Client: A leucine juts from the middle of this site on an HPr domain-containing protein from Arthrobacter. How does the minibinder meet it?

The target sequence is MQPIVGHASGSGRRQDMVDEVVIGDPHGLHAALARRMADLVEGSGCDVRLHRSAEPQNAADAARLLDVLGLGLGAGETVLVTCSGPGAEGVLAGVVALLVATPPVT

The starting binder is SELEEDEELLRGLIRRIPKLSPKKLRLVFRLIREGASEEEIEIAVEEMDVPPEDKRILAAELKERKARRRRQQ

Predicted complex (target, then binder):
Amino acid sequence: MQPIVGHASGSGRRQDMVDEVVIGDPHGLHAALARRMADLVEGSGCDVRLHRSAEPQNAADAARLLDVLGLGLGAGETVLVTCSGPGAEGVLAGVVALLVATPPVT
Amino acid sequence: SELEEDEELLRGLIRRIPKLSPKKLRLVFRLIREGASEEEIEIAVEEMDVPPEDKRILAAELKERKARRRRQQ
């Protein structure tokens, strides 16, 4: 009864989904957060990249922990996330949700 | 100092493992200072472009660095 996510992928081959996200964690894109993102991306079958808007040539593979940390993204900084592959819309949404999340206030 | 200890270890590892990237190794030292788990260290080592034997050496040395840092607390 629920729609199958795969049916929504009529965007064709080579889908390059892009979103802009502000890092919500007050400690920035630290090791634990980068690890959770890498785990999500590695199981997805998608190529997910992060870069600062001013440095598109300096993109990090979201599945590679050291490459992501090398970007040096701090709290409140904006990062562009691109996602290519099967189910890219859902994978991108998951990555964005991880990155915008702040520690529970409640 | 903790930074001096990290630099000493870095120099030793670079000499032993010619293909090792100093930039990536410094990021791993940062991970350890930020409290990275042994599993996170293993993941980081897997990202290094070095032979498997060298990855084993790196993982052992970095885990020992983490353990020593914890004992100093």
């Amino acid at each position: 009864m629920q729609p199958i996510v795969g049916h929504a992928s009529g965007s064709g081959r080579r889908q390059d989904m892009v979103d802009e996200v502000v890092i919500g964690d007050p400690h920035g894109l630290h090791a634990a957060l980068a690890r959770r993102m890498a785990d999500l991306v590695e199981g997805s079958g998608c190529d997910v990249r992060l870069h600062r808007s001013a440095e598109p040539q300096n993109a990090a593979d979201a599945a590679r922990l050291l490459d992501v940390l090398g970007l040096g993204l701090g709290a409140g900084e904006t990062v562009l996330v691109t996602c290519s592959g099967p189910g890219a819309e859902g994978v991108l949404a998951g990555v964005v949700a991880l990155l915008v999340a702040t520690p529970p206030v409640t | 100092s903790e930074l001096e200890e990290d630099e000493e270890l870095l120099r030793g590892l670079i000499r032993r493992i010619p293909k090792l990237s100093p930039k990536k190794l410094r990021l791993v030292f940062r991970l350890i200072r930020e409290g990275a788990s042994e599993e996170e260290i293993e993941i980081a080592v897997e990202e290094m472009d070095v032979p498997p034997e060298d990855k084993r050496i790196l993982a052992a040395e970095l885990k020992e660095r983490k353990a020593r840092r914890r004992r100093q607390q």

Consultant: All structures and binding effects here are predictions from evaluating computer-built interfaces, not measurements. That leucine, target Leu66, is ringed by the binder's Lys24, Leu27 and Val28 in helix 2, Ala44 and Glu47 in helix 3, and Met48 in the following loop. Binder Leu31 and Glu40 extend the interface toward target Ala31 and Arg35. Each variant makes changes to the parent, meaning the best binder so far.

Client: What happens with R30I, E39N, E40Y and E47D?

Consultant: This variant is predicted to bind more weakly. In the parent, Glu47 hydrogen-bonds to the backbone of target Leu65 and Leu66, and Glu40 rests against target Arg35, while Arg30 and Glu39 only graze the surface. The shorter aspartate may not reach that backbone, but the variant has no reliable pose, so its contacts are unknown.

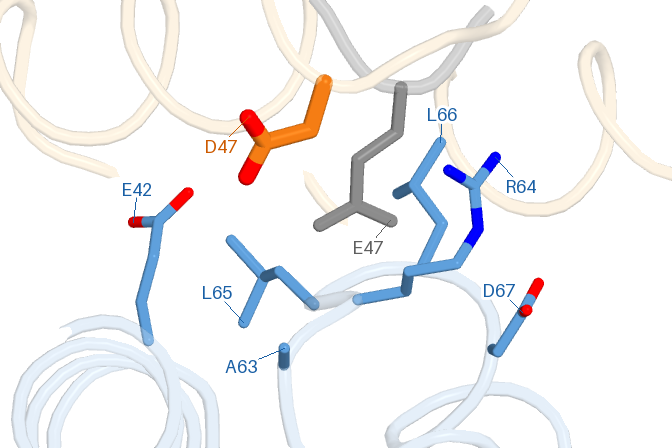
E47D laid onto the parent's pose near target Arg64, Leu65 and Leu66, with the old side chain gray, the new one orange and target residues blue. These views use one predicted model apiece and draw its polar contacts as dashes; the description keeps to bonds found in a majority of the models.

Client: And L27Q with L31I, both in helix 2?

Consultant: The pair is predicted to bind more weakly. The parent's Leu27 covers target Leu66, Leu69 and Gly70, and its Leu31 covers target Ala31, Leu65 and Leu69. The new arrangement is uncertain, but polar glutamine and beta-branched isoleucine may fit this nonpolar patch less well.

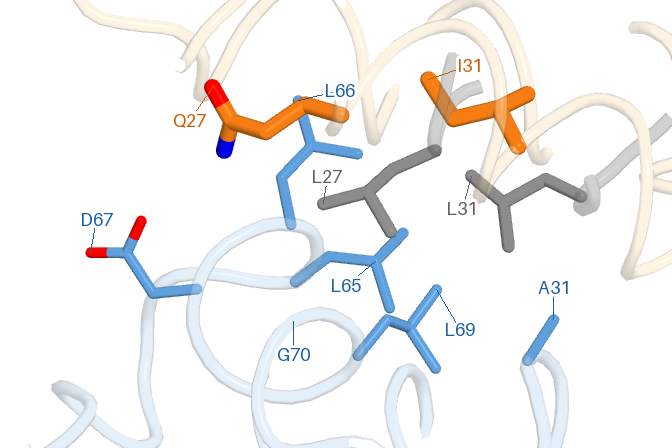
L31I and L27Q on the parent's pose, near target Ala31, Leu65, Leu66 and Leu69.

Client: What about K24R, E40K, A44Q and E47D?

Consultant: Weaker binding is predicted, with no dependable pose. Lysine at 40 could repel target Arg35, glutamine could crowd the spot where Ala44 meets target Leu66, and the acid at 47 is shortened again.

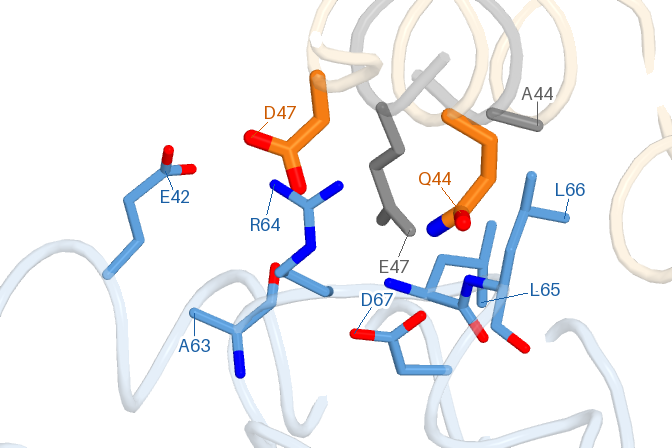
E47D and A44Q overlaid on the parent, beside target Arg64, Leu65 and Leu66.

Client: How do L27I, E34K, I43S and E47Y fare?

Consultant: That combination is predicted to bind more weakly. Binder Glu34, in helix 2, only brushes target His30 and Ala31, and Ile43, in helix 3, has no lasting contact. Reshaping Leu27 or replacing Glu47's carboxylate with a ring seems a likelier cause, though the variant's placement is unresolved.

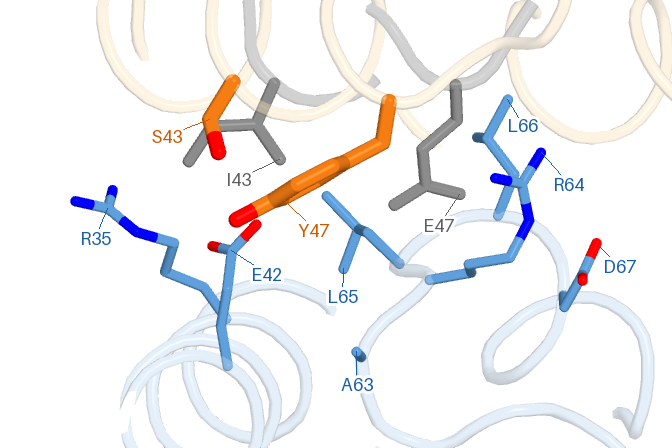
E47Y and I43S on the parent's pose, with target Arg35, Arg64, Leu65 and Leu66.

Client: Suppose the changes are E39R and E47L.

Consultant: Predicted binding is weaker, and the pose is unclear. Leucine removes the charge Glu47 holds near target Asp67, but its side chain cannot hydrogen-bond, which may cost more than that relief is worth. Arginine at 39 might also repel target Arg35.

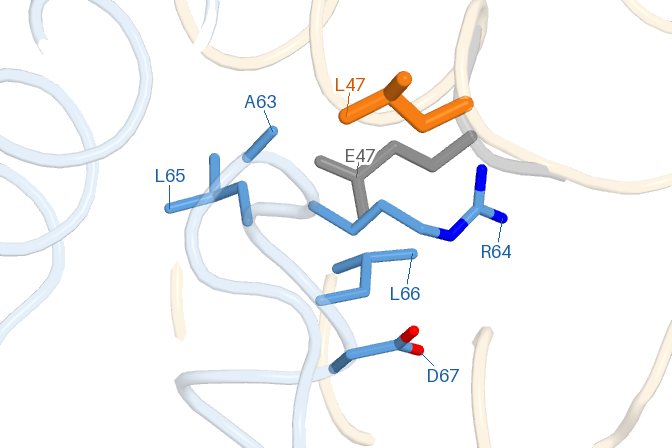
E47L overlaid on the parent, near target Leu65, Leu66 and Asp67.

Client: What of K24Q with E39Y?

Consultant: It is predicted to bind more weakly. Binder Lys24 leans on target Leu66 while sitting near the like-charged target Arg64. Glutamine should ease that repulsion, and Glu39 hardly reaches the target, so the old contacts don't explain the loss, and no trustworthy new ones emerge.

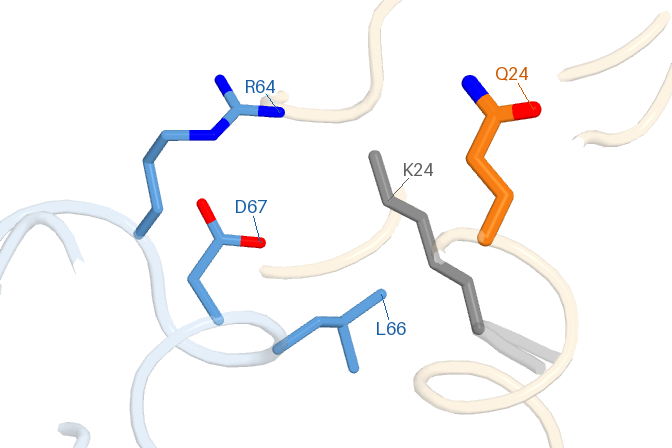
K24Q on the parent's pose, beside target Arg64, Leu66 and Asp67.

Client: And R30Q, L31M, E38D and E40D?

Consultant: This variant is predicted to bind far more tightly, and it becomes the parent. Where Glu40 merely lies against target Arg35, Asp40 forms a salt bridge, perhaps because the shorter chain positions its charge better. Met31 touches target Ala31, Leu65 and Leu69 just as leucine does, though its flexible, unbranched chain may fit more snugly. Gln30 and Asp38 make no persistent contact. All four changes carry forward, and none can be credited alone.

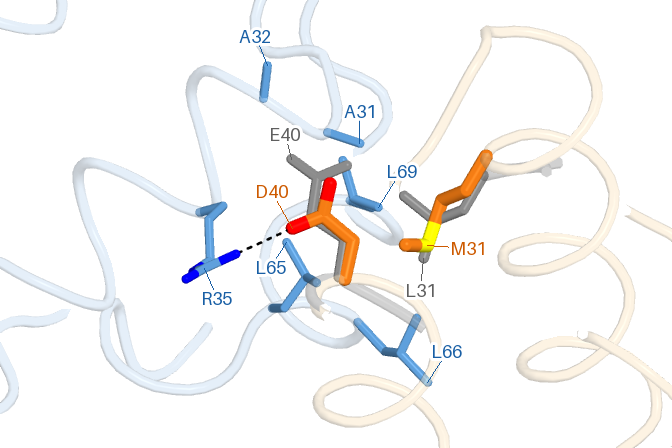
L31M and E40D with target Ala31, Arg35, Leu65 and Leu69.

Client: From that parent, what do I43S and A44V do?

Consultant: The result is predicted to bind far more weakly. In this parent, Ile43 lies against target Arg35 and Leu65, and Ala44 against target Leu66. Serine probably gives up nonpolar contact and valine may be too bulky, although there is no firm pose to confirm either.

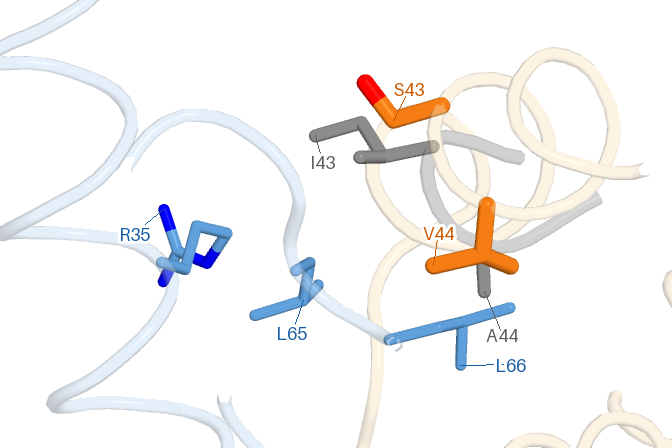
A44V and I43S with target Arg35, Leu65 and Leu66.

Client: How about V28S, I43P, E47R and M48E?

Consultant: Much weaker binding is predicted, without a settled pose. Val28 and Met48 both flank target Leu66, which polar replacements should suit poorly. Proline may also distort helix 3, and arginine cannot accept hydrogen bonds as Glu47's side chain does.

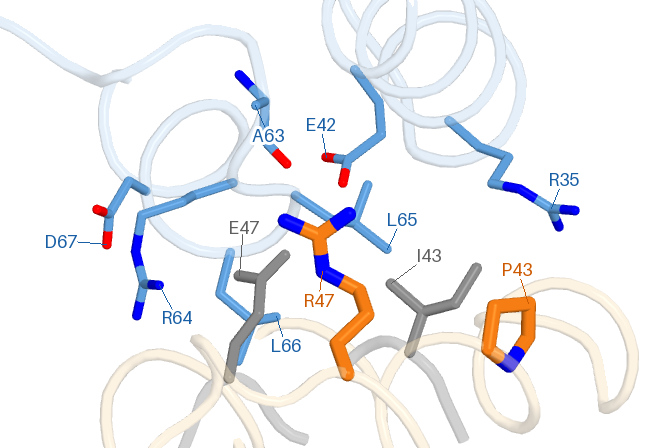
E47R and I43P overlaid on the parent, near target Arg35, Arg64, Leu65 and Leu66.

Client: And D40A with E47T?

Consultant: This pair is predicted to bind far more weakly. Alanine cannot keep the salt bridge to target Arg35, and threonine is probably too short to reach the backbone of target Leu65 and Leu66. Either loss could matter, and where the variant sits is uncertain.

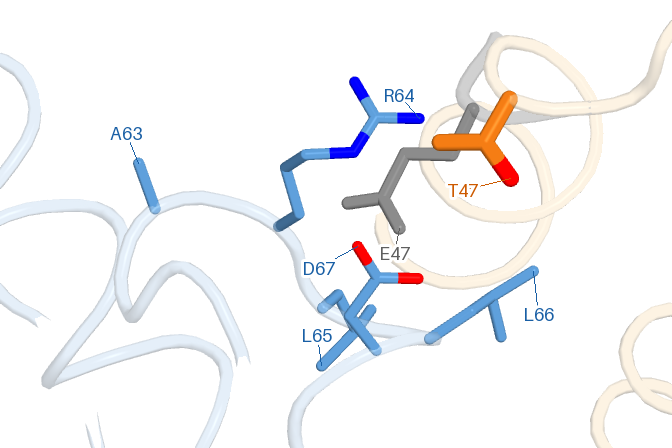
E47T on the parent's pose, by target Arg64, Leu65 and Leu66.

Client: What do D40Q and I43V give?

Consultant: They give a variant predicted to bind much more weakly, with no clear placement. Glutamine lacks the charge that pairs Asp40 with target Arg35, while valine trims the side chain touching target Arg35 and Leu65. That suggests this edge of the interface matters even with Glu47 intact.

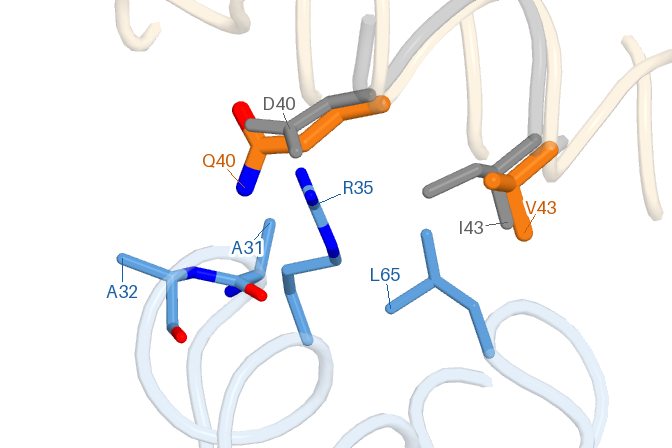
I43V and D40Q overlaid on the parent, near target Arg35 and Leu65.

Client: What about M48I and R69F?

Consultant: The variant is predicted to bind more tightly, so both changes enter the parent. Ile48 keeps methionine's contact with target Leu66, possibly as a more rigid neighbour. Binder position 69, in helix 4, has no sustained target contact before or after. Elsewhere, Glu34 gains a hydrogen bond to the backbone of target Ala31, and Ile43 loses touch with target Leu65. The binder may settle a little differently, but neither change is isolated.

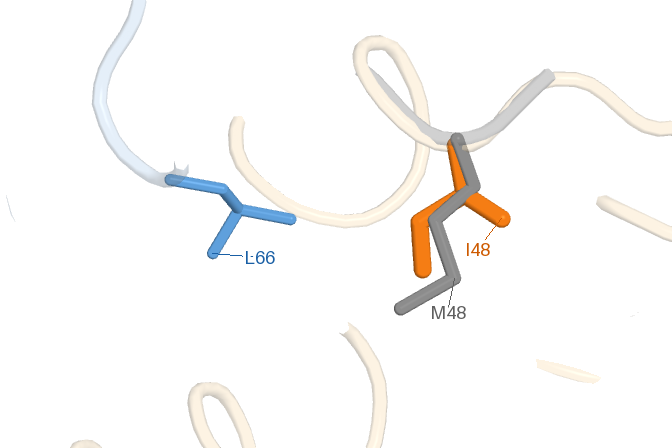
M48I beside target Leu66.

Client: And M31L with I48M, restoring the starting residues there?

Consultant: That is predicted to bind far more weakly. Leu31 still meets target Ala31, Leu65 and Leu69, and Met48 still meets target Leu66, while Glu47 now lies near the like charge of target Asp67. Those contacts explain little of so large a drop. It exceeds the gain from M48I and R69F, which hints that methionine's fit at 31 matters.

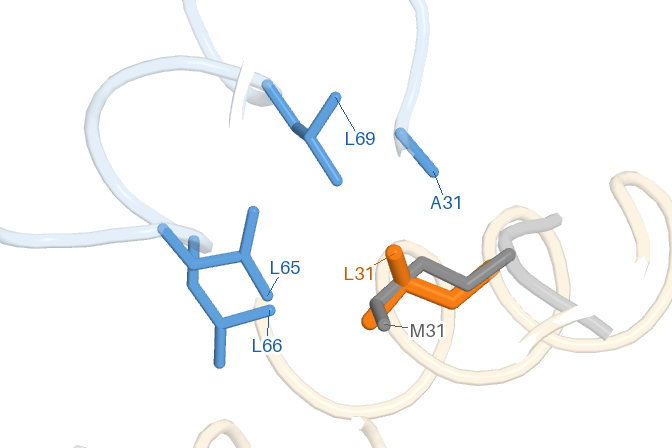
M31L among target Ala31, Leu65, Leu66 and Leu69.

Client: How do L27K, F29I, M31L and E47N compare?

Consultant: Predicted binding is far weaker, and no convincing pose appears. Lysine at 27 would bring charge onto target Leu66 and Leu69, and the shorter, neutral asparagine may miss Glu47's hydrogen bonds. Met31 is lost too, whereas Phe29, in helix 2, has no regular target contact to lose.

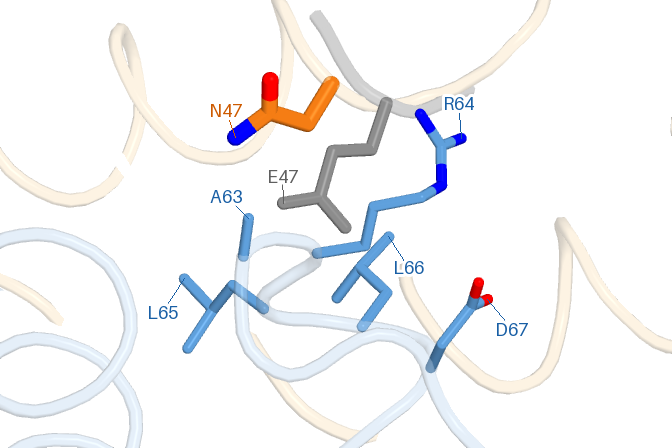
E47N on the parent's pose, near target Arg64, Leu65 and Leu66.

Client: Consider K24R, E34A, D40N and I43Y.

Consultant: This one is predicted to bind much more weakly. Alanine cannot make Glu34's hydrogen bond to target Ala31, nor asparagine Asp40's salt bridge to target Arg35. Tyrosine may crowd that same arginine, and Arg24 keeps a positive charge near target Arg64. With the pose in doubt, these remain possible causes.

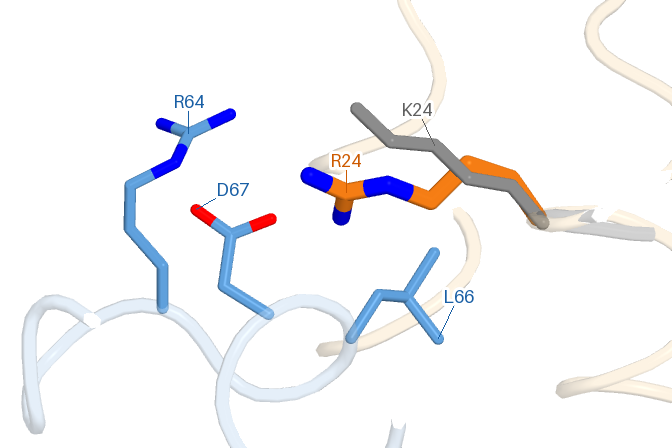
K24R overlaid on the parent, beside target Arg64, Leu66 and Asp67.

Client: What happens with L27R and E47D?

Consultant: Far weaker binding is predicted. Arginine replaces a leucine that covers target Leu66, Leu69 and Gly70, probably a poor place for charge. Aspartate keeps Glu47's charge but may lack its reach to the target backbone. The new contacts cannot be assigned reliably.

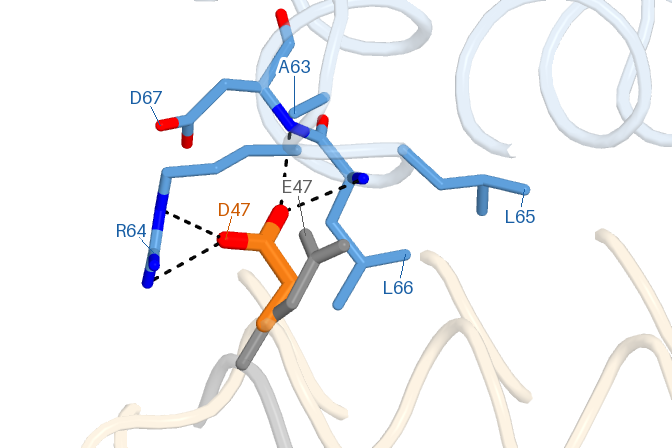
E47D with target Arg64, Leu65, Leu66 and Asp67.

Client: And L27M, E34I, E39R and I43E?

Consultant: The variant is predicted to bind far more weakly, and its pose is unresolved. In the current parent, Glu39 forms a salt bridge with target Arg35 and Ile43 rests against that arginine, so reversing one charge and adding another could upset the cluster. Isoleucine also forfeits Glu34's hydrogen bond. Methionine keeps position 27 nonpolar, and its own effect is unknown.

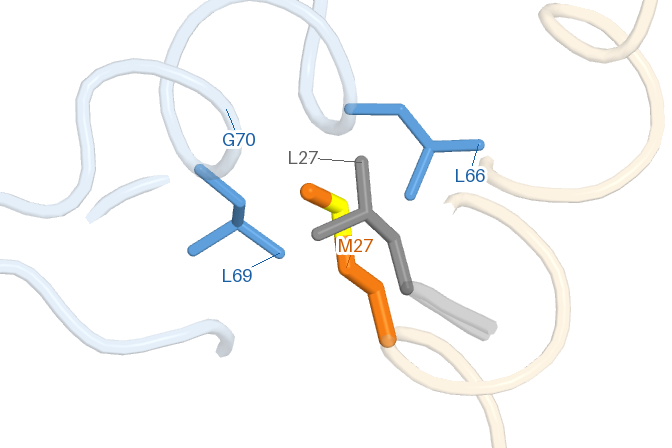
L27M against target Leu66, Leu69 and Gly70.

Client: What about K24R, L27F, E39R and A44M?

Consultant: Much weaker binding is expected. Binder positions 24, 27 and 44 all border target Leu66 and all grow, so crowding is plausible, though no secure pose shows it. The acid at 39 that pairs with target Arg35 is gone as well.

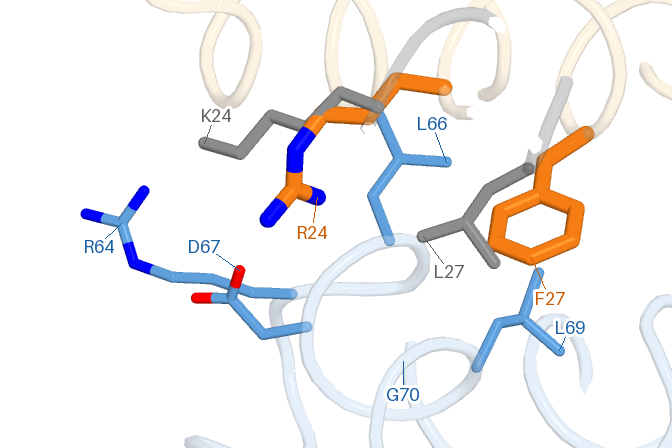
L27F and K24R near target Arg64, Leu66, Leu69 and Gly70.

Client: And E39R with I48L?

Consultant: That pair is predicted to bind far more weakly. Glu39's salt bridge gives way to a positive charge close to target Arg35. Leu48 still touches target Leu66, but Lys24 loses that contact, and Leu27 parts from target Gly70. Repulsion that nudges the binder aside is a reasonable reading, although I48L may contribute.

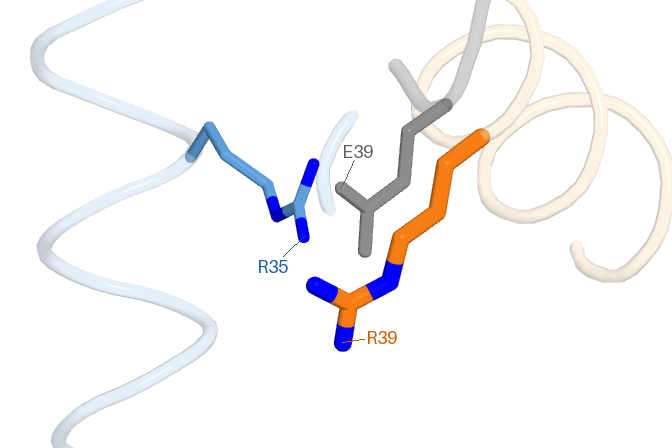
E39R beside target Arg35.

Client: Which design comes out best overall?

Consultant: The one carrying R30Q, L31M, E38D, E40D, M48I and R69F. It is predicted to bind far more tightly than the start, and its interface is modelled with confidence.

Its sequence is SELEEDEELLRGLIRRIPKLSPKKLRLVFQMIREGASDEDIEIAVEEIDVPPEDKRILAAELKERKARFRRQQ

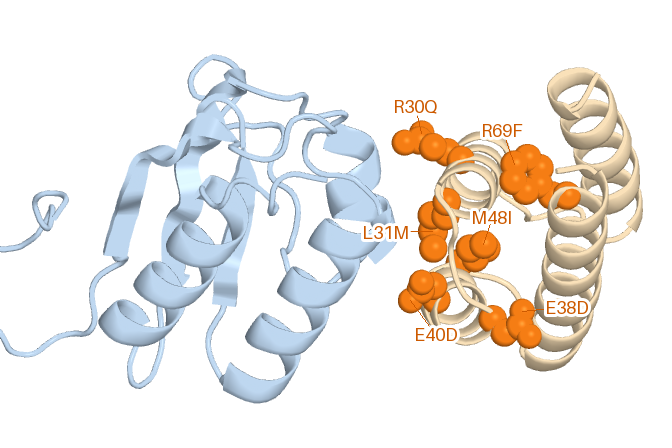
The whole final complex, with the target pale blue, the binder pale orange and side chains that differ from the start as orange spheres.

Client: So what does this target want from a binder?

Consultant: The predictions favor a close nonpolar collar around target Leu66, made of binder Leu27, Val28, a small Ala44 and Ile48, with Lys24 at the rim. Beside it, they favor methionine at 31 over target Ala31, Leu65 and Leu69.

They also favor acids with specific partners. Binder Glu47 reaches the backbone of target Leu65 and Leu66, Glu34 reaches that of target Ala31, and Glu39 and Asp40 pair with target Arg35, with binder Ile43 alongside.

They argue against polar or charged replacements at 27, 28, 43 and 48, extra bulk at 44, positive charge facing target Arg35, and neutralizing Asp40. Every variant that replaces Glu47, even with aspartate, is predicted to bind more weakly. Because the changes always come in groups, each of these preferences is an inference from combinations.